The target was acyl carrier protein from Actinomycetota.

Target sequence: MATTEEIRAQLAELVNDVAGTPVEDVQLDKSFVDDLDVDSLAMVEIIVGCEEKFGVTIPDEESKNLKTVGDAVAYIEAHS

Starting antibody Fv, numbered sequentially along each chain: VH: QVQLVQSGAEVKKPGASVKVSCKASGYTFGLNIIHWVRQAPGQGLEWVGWIVLDFRATFYAQKFRGRVTMTRDTSISTAYMELSRLRSDDTAVYYCARLPRYRQETGIDYWGRGTLVTVSS VL: QAVLTQPPSVSGAPGQRVTISCTGSSSNIGAGKSVHWYQQLPGTAPKLLIYGNNKRPSGVPDRFSGSKSGTSASLAITGLQAEDEADYYCQSLDKSTDEDVFGGGTQLTVL

Predicted complex (target, then binder):
């Protein structure tokens, strides 16, 4: 029952914990790699953290489609 | 207190494979990431790759892709690195080392003692 | 051939200050990636000395310090002691390859 903004805010905290990215920069239209400078290890930690925090499963083939913060939030909404 | 206990020294012939183990013990919260780093005699440190112990994610340095495989057995908290088609210039001490999850900026904080792999004809 | 360049050796007398440089590029240190430093005593595994450019783990004396500017980083050791004789490595992340990269290492001799 979490709203889009609630999920985004929790994801922003996770991205900050993993990669040091300021939480205010983690906006729906931002790319993890191109805009937020998330590297391969940080991305793995973010995916695993999302599974733990939101109780979702993100298979490898689906994780490759999560290019933006909005993609991740939409996936979490659809599978939680 | 994290401890990384590595398997013993190995002597191999060119063309063979070697599998080095790294058993993690001690208590930490969250996932552990194991880096593999090698050091040829008299040379510097060379990064091989990493594996996330609780998740089957791996990443290998381009130099080793196609020859290295990193695996783990979560039931015994053990990471493995297998290097195939060995050459004499693969002779090195192979270290496993830990990066705590959510702590990328803390650097690699615990290192195993290393496993000497000697490749000789 | 190391992605990060360090001088092969430096030396100093007891009590003196030495610095060890680590020169990267726009794809690693210059891209804002953190620099970590490791000390390797003869015959031992590396040990984390400095992390996040300038932070010391518990147990590392404050005579060890790190800094980063532009595409380069520096490790400074003041009050040099005989036990500081070791090899020192910098490490960062290369954005273009997503690989961890080490400097070639610097052998510190205490005269």
């Amino acid at each position: 029952m979490a709203t889009t903004e609630e999920i985004r805010a929790q994801l922003a905290e996770l991205v900050n914990d993993v990669a040091g990215t300021p939480v205010e920069d983690v906006q729906l239209d931002k790319s993890f790699v191109d805009d937020l400078d998330v590297d391969s290890l940080a991305m793995v930690e973010i995916i695993v953290g999302c599974e733990e925090k939101f109780g979702v499963t993100i298979p490898d083939e689906e994780s490759k489609n999560l290019k933006t913060v909005g993609d991740a939030v939409a996936y979490i909404e659809a599978h939680s | 207190q994290v401890q990384l206990v590595q398997s013993g020294a190995e002597v191999k012939k060119p063309g063979a494979s070697v599998k080095v183990s790294c058993k993690a013990s001690g208590y930490t919260f969250g996932l552990n990431i194991i880096h593999w780093v090698r050091q040829a005699p008299g040379q510097g440190l060379e990064w091989v790759g990493w594996i996330v112990l609780d998740f089957r994610a791996t990443f290998y340095a381009q130099k080793f892709r196609g020859r290295v495989t990193m695996t783990r057995d979560t039931s015994i908290s053990t990471a493995y690195m297998e290097l195939s088609r060995l050459r004499s210039d693969d002779t090195a001490v192979y270290y496993c080392a830990r990066l705590p999850r959510y702590r990328q900026e803390t650097g690699i904080d615990y290192w195993g003692r290393g496993t000497l792999v000697t490749v000789s004809s | 051939q190391a992605v990060l360049t360090q001088p092969p050796s430096v030396s100093g007398a007891p009590g003196q200050r030495v610095t060890i440089s680590c020169t990267g590029s726009s794809s690693n240190i210059g891209a804002g990636k953190s620099v970590h430093w490791y000390q390797q005593l003869p015959g031992t595994a590396p040990k984390l000395l400095i992390y996040g450019n300038n932070k010391r783990p518990s147990g590392v004396p404050d005579r060890f310090s790190g800094s980063k500017s532009g595409t380069s980083a520096s490790l400074a050791i003041t009050g040099l002691q005989a036990e500081d004789e070791a090899d020192y490595y910098c490490q960062s992340l290369d954005k273009s390859t997503d690989e961890d990269v080490f400097g070639g290492g610097t052998q510190l001799t205490v005269l």

Every structure and effect described here came from comparing computer predictions, and none was measured.

Round 1 put tyrosine in place of heavy-chain Phe55, serine in place of heavy-chain Thr106 and phenylalanine in place of light-chain Leu93. The model indicated improved binding, making this the baseline. Tyr55 kept the ring's packing on target Val44 and Val48, reached Ile47 and hydrogen-bonded to Asp60, so its hydroxyl plausibly suited the polar edge of this hydrophobic patch. Phe93 lay against target Asp39 as leucine had, position 106 made no lasting contact, and light-chain Lys95 lost its salt bridge to target Asp37.

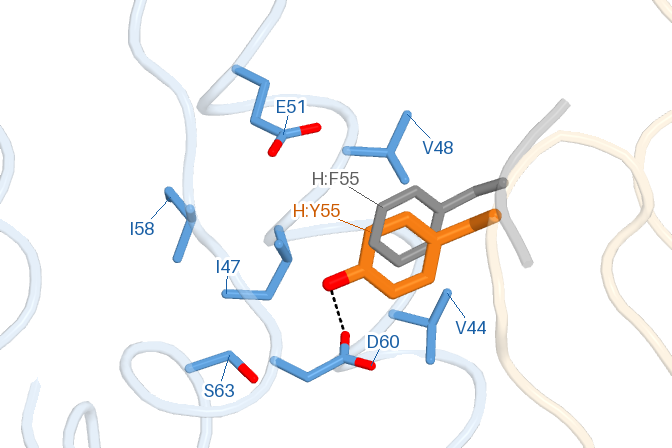
Tyrosine (orange) in place of heavy-chain Phe55 (gray), with target residues including Val44, Ile47, Val48 and Asp60 in blue. Here and below, any dashes link polar atoms that lie close in one sampled model; the discussion ignores those that don't recur across predictions.

Round 2 introduced methionine in place of heavy-chain Trp50, tyrosine in place of heavy-chain Arg56 and asparagine in place of light-chain Asp98. Predicted affinity was severely compromised, and the binder could not be placed reliably. Trp50 had covered target Ser40 and Leu41, and Asp98 had hydrogen-bonded to Ser40. Either loss seemed more serious than that of Arg56, which had only grazed target Asp60.

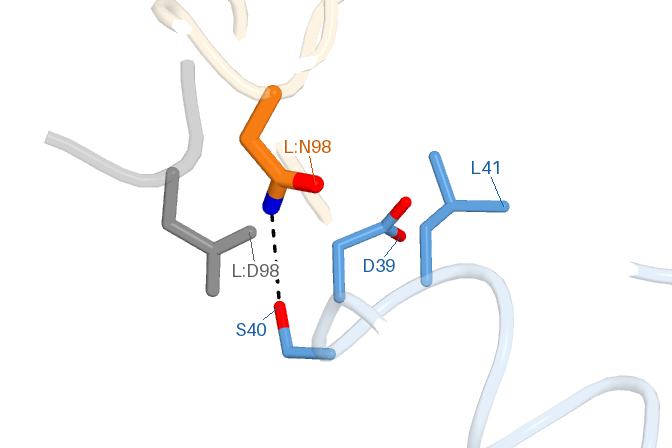
Asparagine in place of light-chain Asp98, with target Asp39, Ser40 and Leu41.

In round 3, asparagine in place of heavy-chain Tyr55, with phenylalanine and leucine in place of light-chain Lys33 and Asp98, left a far weaker predicted binder. No dependable pose emerged. The swaps removed the ring on the target's hydrophobic patch, the charge paired with its Asp37 and the hydrogen-bond partner of its Ser40, any of which might have mattered.

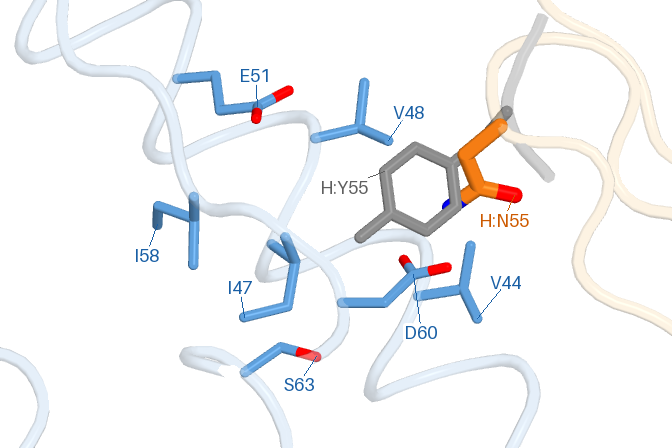
Asparagine in place of heavy-chain Tyr55, overlaid on the earlier pose near target Val44, Val48 and Asp60.

The round 4 variant, with histidine, arginine and serine in place of light-chain Lys33, Phe93 and Asp98, was modelled as much weaker than the baseline. Its position on the target was uncertain. Arginine might have complemented target Asp39, but apparently could not make up for the original contacts with Asp37, Asp39 and Ser40.

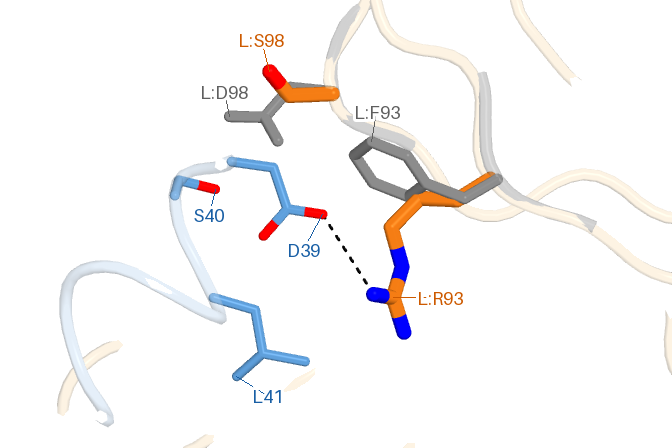
Serine and arginine in place of light-chain Asp98 and Phe93, with target Asp39 to Leu41.

In round 5, methionine and histidine in place of heavy-chain Val52 and Arg103, plus asparagine in place of light-chain Lys33, appeared to make modelled binding far worse. The complex could not be predicted confidently. Val52 had touched target Val44, while Arg103 and Lys33 had formed salt bridges with target Asp39 and Asp37, so removing positive charge beside this acidic loop was a plausible cost.

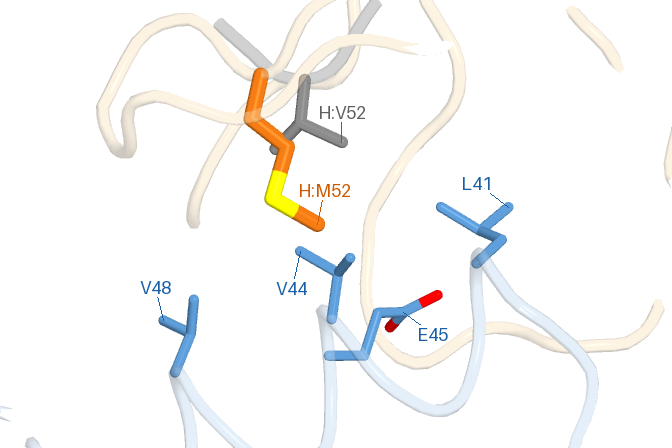
Methionine in place of heavy-chain Val52, with target Leu41, Val44, Glu45 and Val48.

Round 6 tried isoleucine and serine in place of heavy-chain Val52 and Gln104. The baseline was expected to remain the better binder. Ile52 added target Leu41 to its Val44 contact, and Ser104 settled against target Ala19, which glutamine had only brushed. These contacts did not explain the decline.

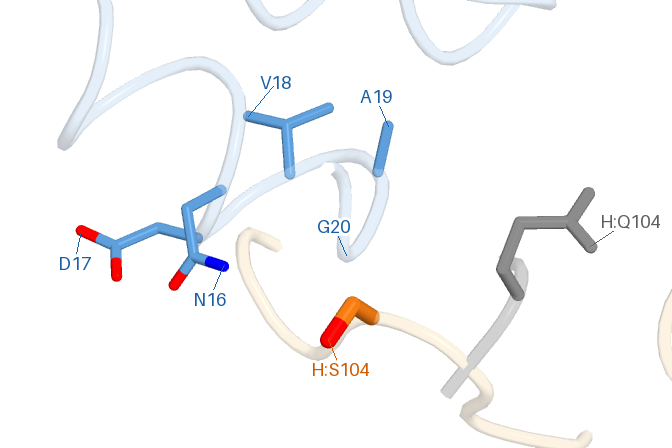
Serine in place of heavy-chain Gln104 near target Asn16 to Gly20, with the earlier binder overlaid.

Round 7 put isoleucine, glutamate and alanine in place of heavy-chain Val52, Thr58 and Pro100. Computed binding improved, and all three swaps entered the baseline. Ile52 again spanned target Leu41 and Val44, while positions 58 and 100 had no stable contact before or after. Light-chain Lys95 regained its bridge to target Asp37, and heavy-chain Tyr55 lost its bond to target Asp60. Since Ile52 had also featured in round 6, the accompanying swaps probably made the difference.

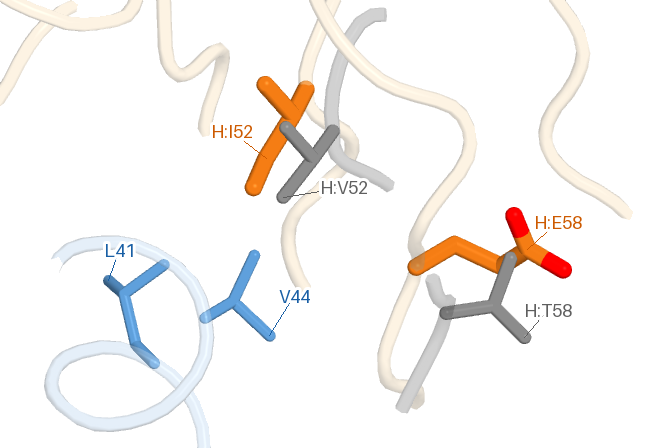
Isoleucine and glutamate in place of heavy-chain Val52 and Thr58, with target Leu41 and Val44.

Introduced in round 8, aspartate and leucine in place of heavy-chain Ala57 and Arg101, with glutamine in place of light-chain Asp98, gave sharply reduced predicted affinity. There was no trustworthy pose. The swaps put a charge where alanine had met target Val44, removed a salt bridge to target Glu45 and altered the partner of target Ser40, all possible penalties.

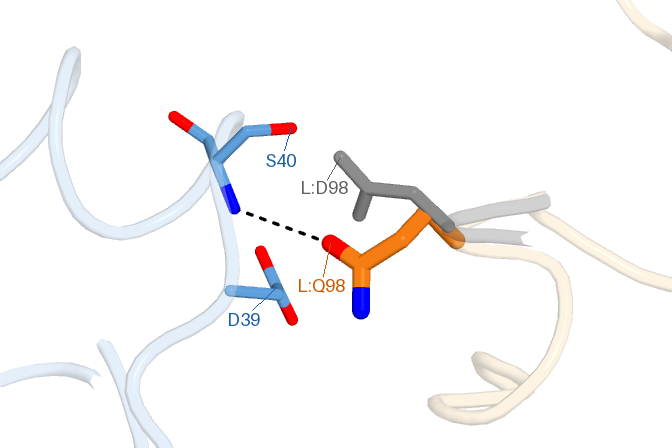
Glutamine in place of light-chain Asp98, with target Asp39 and Ser40.

In round 9, lysine and tyrosine in place of heavy-chain Ala57 and Arg103 left a much weaker binder in the model. Lys57 still met target Val44, where a long, charged side chain may have fitted poorly. Tyr103 traded arginine's hydrogen bond to target Asn16 for packing along Val18, Ala19 and Gly20, giving up a charge that probably suited this acidic target.

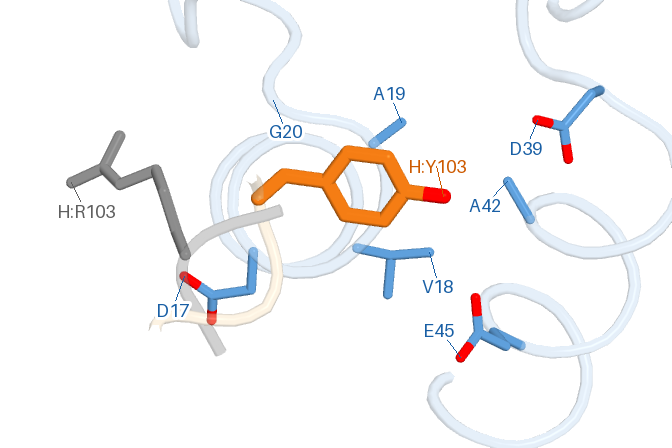
Tyrosine in place of heavy-chain Arg103, with target Val18, Ala19, Gly20 and Asp39.

The round 10 variant, with asparagine and tyrosine in place of heavy-chain Leu99 and Gln104, was a stronger predicted binder and became the baseline. Neither old residue had held a steady contact, nor did Asn99. Tyr104 lay along target Asp17 to Gly20 and hydrogen-bonded to the Asn16 backbone, while heavy-chain Tyr102 gained packing on target Asp17, Val18 and Glu45. This broader coverage probably helped, though either swap could have repositioned the loop.

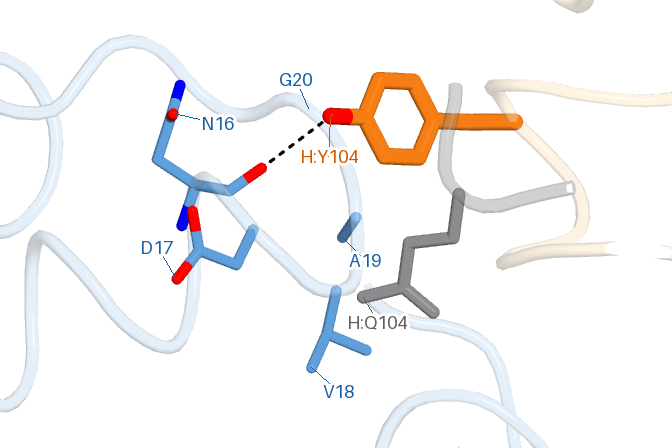
Tyrosine in place of heavy-chain Gln104 near target Asn16 to Gly20, with the earlier binder overlaid.

In round 11, phenylalanine in place of heavy-chain Tyr55 and serine in place of light-chain Phe93 appeared to leave the modelled antibody far worse at binding. Phe55 kept target Val44 but lost Val48, and the small serine scarcely reached target Asp39. Heavy-chain Ile52 also came off target Leu41 and Val44, suggesting a wider loosening.

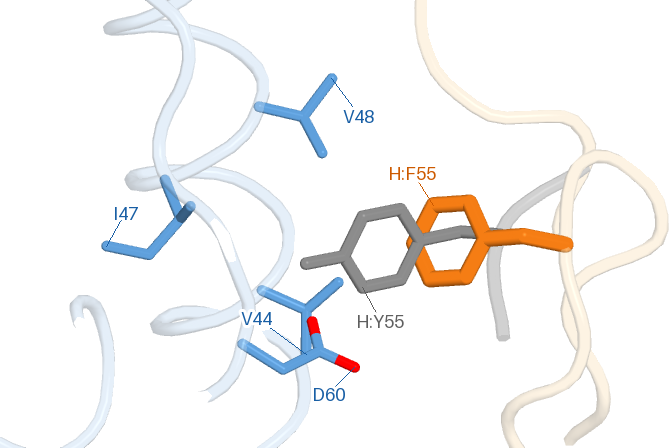
Phenylalanine in place of heavy-chain Tyr55, with target Val44, Ile47, Val48 and Asp60.

Round 12 put tyrosine and asparagine in place of heavy-chain Leu31 and Tyr102. The baseline was predicted to stay the better binder by far, and the variant had no reliable placement. Leu31 had fitted against target Val44, Glu45 and Val48, where tyrosine may have been too bulky. Asparagine was unlikely to reproduce the ring's coverage of target Asp17, Val18 and Glu45.

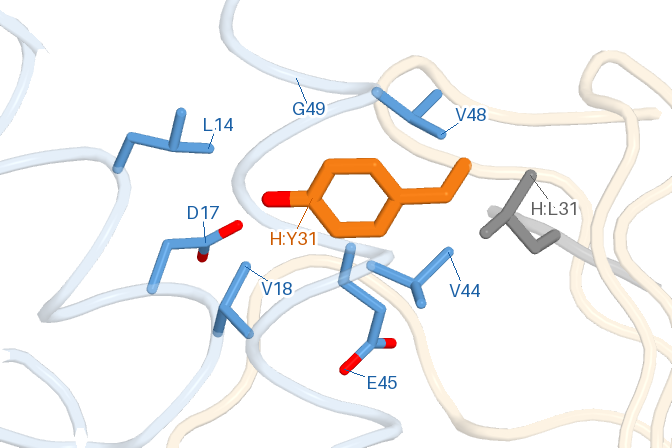
Tyrosine in place of heavy-chain Leu31, with target Val44, Glu45 and Val48.

Round 13 combined glutamate and serine in place of heavy-chain Arg56 and Tyr104 with alanine in place of light-chain Ser34. The model reported improved binding, and the baseline took all three. Ser104 covered less than tyrosine, but kept target Ala19 and hydrogen-bonded to the backbone of Asp17 instead of Asn16. Glu56 lost arginine's glancing contact with target Asp60, and position 34 still made no steady contact. The contacts offered no clear reason for the gain.

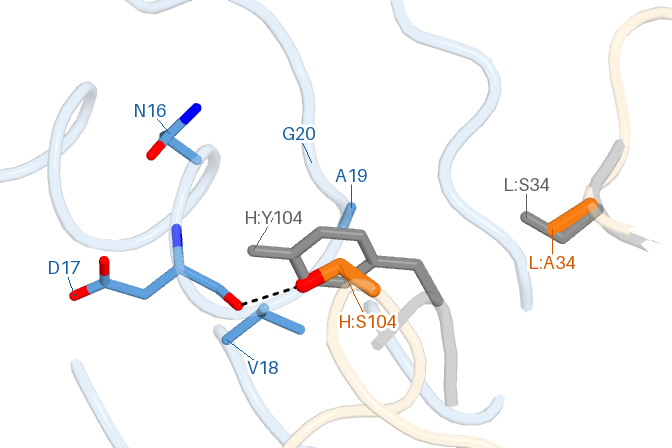
Serine in place of heavy-chain Tyr104 and alanine in place of light-chain Ser34, with target Asn16 to Gly20.

Introduced in round 14, lysine and valine in place of heavy-chain Tyr102 and Arg103, with isoleucine in place of light-chain Phe93, greatly compromised computed affinity. Lys102 only skimmed target Asp17 and Glu45, and Val103 lost arginine's salt bridge to target Asp39 and its packing on Leu41. Ile93 still met Asp39, making the heavy-chain swaps the likelier cause.

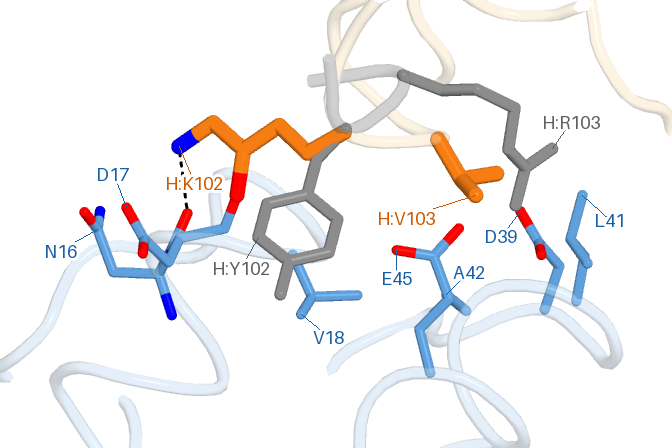
Lysine and valine in place of heavy-chain Tyr102 and Arg103, with target Asp17, Asp39, Leu41 and Glu45.

In round 15, alanine and isoleucine in place of heavy-chain Ile33 and Ser104 left a far weaker predicted binder. No convincing pose was found. Alanine was probably too short to match Ile33 against target Leu41 and Glu45, and position 104 lost the small polar residue that had bonded to the backbone of target Asp17.

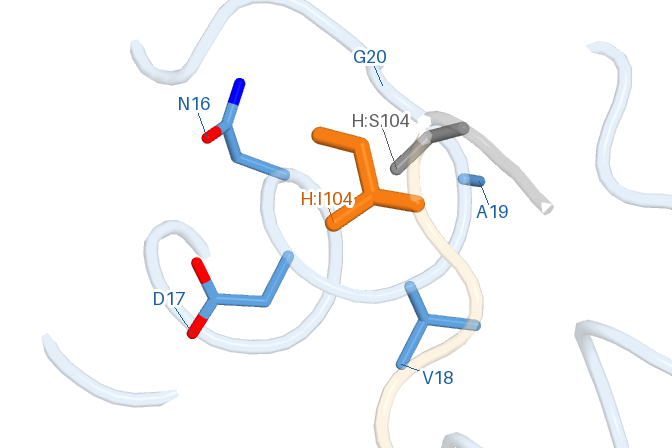
Isoleucine in place of heavy-chain Ser104, with target Asn16 to Gly20.

The round 16 variant, with threonine in place of heavy-chain Tyr102 and histidine in place of light-chain Lys33, was computed to bind much more weakly than the baseline. Thr102 kept target Glu45 but lost Asp17 and Val18, and heavy-chain Ser104 lost its contacts too. Lysine and histidine both merely grazed target Asp37, which pointed to the missing ring.

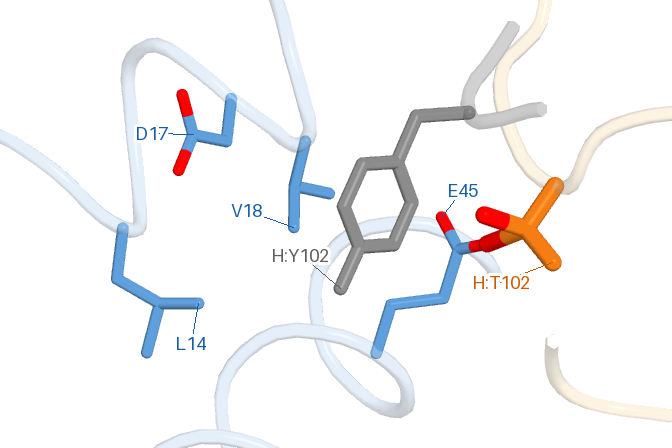
Threonine in place of heavy-chain Tyr102, with target Leu14, Asp17, Val18 and Glu45.

In round 17, valine and arginine in place of heavy-chain Leu31 and Ser104, plus leucine in place of light-chain Lys95, appeared to make modelled binding far worse. Val31 retained target Glu45 and Val48. Arg104 rested on target Ala19 and Gly20 without serine's bond to Asp17, and Leu95 touched target Asp37 but could not form a salt bridge. Those polar losses seemed the likeliest explanation.

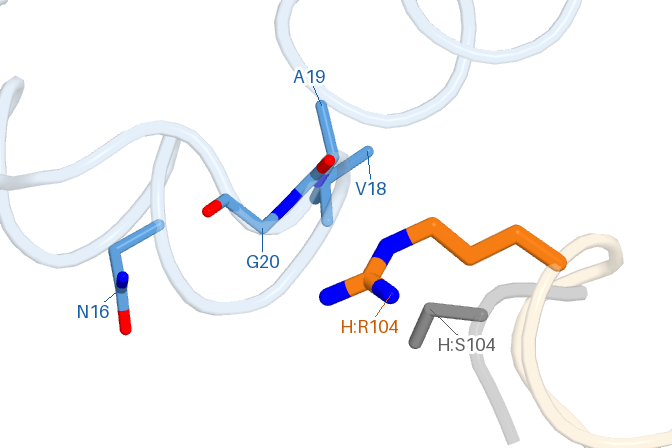
Arginine in place of heavy-chain Ser104 near target Ala19 and Gly20, with the earlier binder overlaid.

The best design was the round 13 baseline, built through rounds 1, 7, 10 and 13. It had a confidently modelled interface and was predicted to bind far better than the start.

Final sequence: VH: QVQLVQSGAEVKKPGASVKVSCKASGYTFGLNIIHWVRQAPGQGLEWVGWIILDYEAEFYAQKFRGRVTMTRDTSISTAYMELSRLRSDDTAVYYCARNARYRSESGIDYWGRGTLVTVSS VL: QAVLTQPPSVSGAPGQRVTISCTGSSSNIGAGKAVHWYQQLPGTAPKLLIYGNNKRPSGVPDRFSGSKSGTSASLAITGLQAEDEADYYCQSFDKSTDEDVFGGGTQLTVL

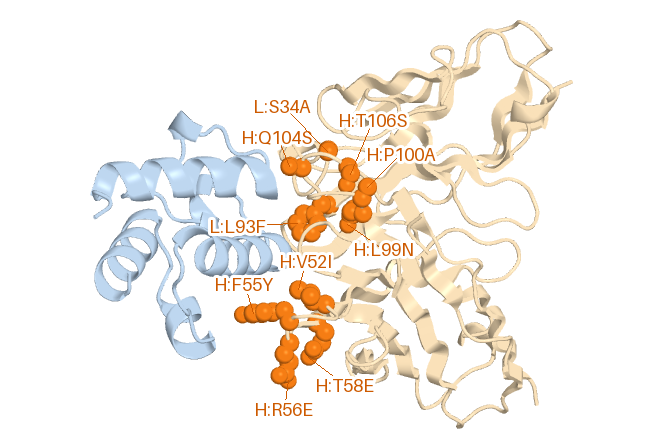
The final complex, with the target pale blue, the binder pale orange and side chains changed from the start as orange spheres.

Because swaps always came in groups, preferences at single positions remained inferences. Over target Leu41, Val44 and Val48, the predictions favored hydrophobic and aromatic side chains, supplied by heavy-chain Leu31, Ile33, Trp50, Ile52 and Tyr55. They also favored a ring at heavy-chain 102 across target Asp17, Val18 and Glu45, and another at light-chain 93 against target Asp39. At the acidic loop, they favored positive charges at heavy-chain 103 and light-chain 95, paired with target Asp39 and Asp37. Light-chain Asp98 appeared worth keeping for its hydrogen bonds to target Ser40, despite the like charge of Asp39 nearby, since no variant lacking it had a reliable pose.

At heavy-chain 104, tyrosine and serine accompanied gains when they hydrogen-bonded to the target backbone, whereas isoleucine and arginine accompanied large losses. The predictions also disfavored combinations that put a charge at heavy-chain 57, replaced light-chain Lys33, or removed the interface's aromatic rings or salt-bridging side chains.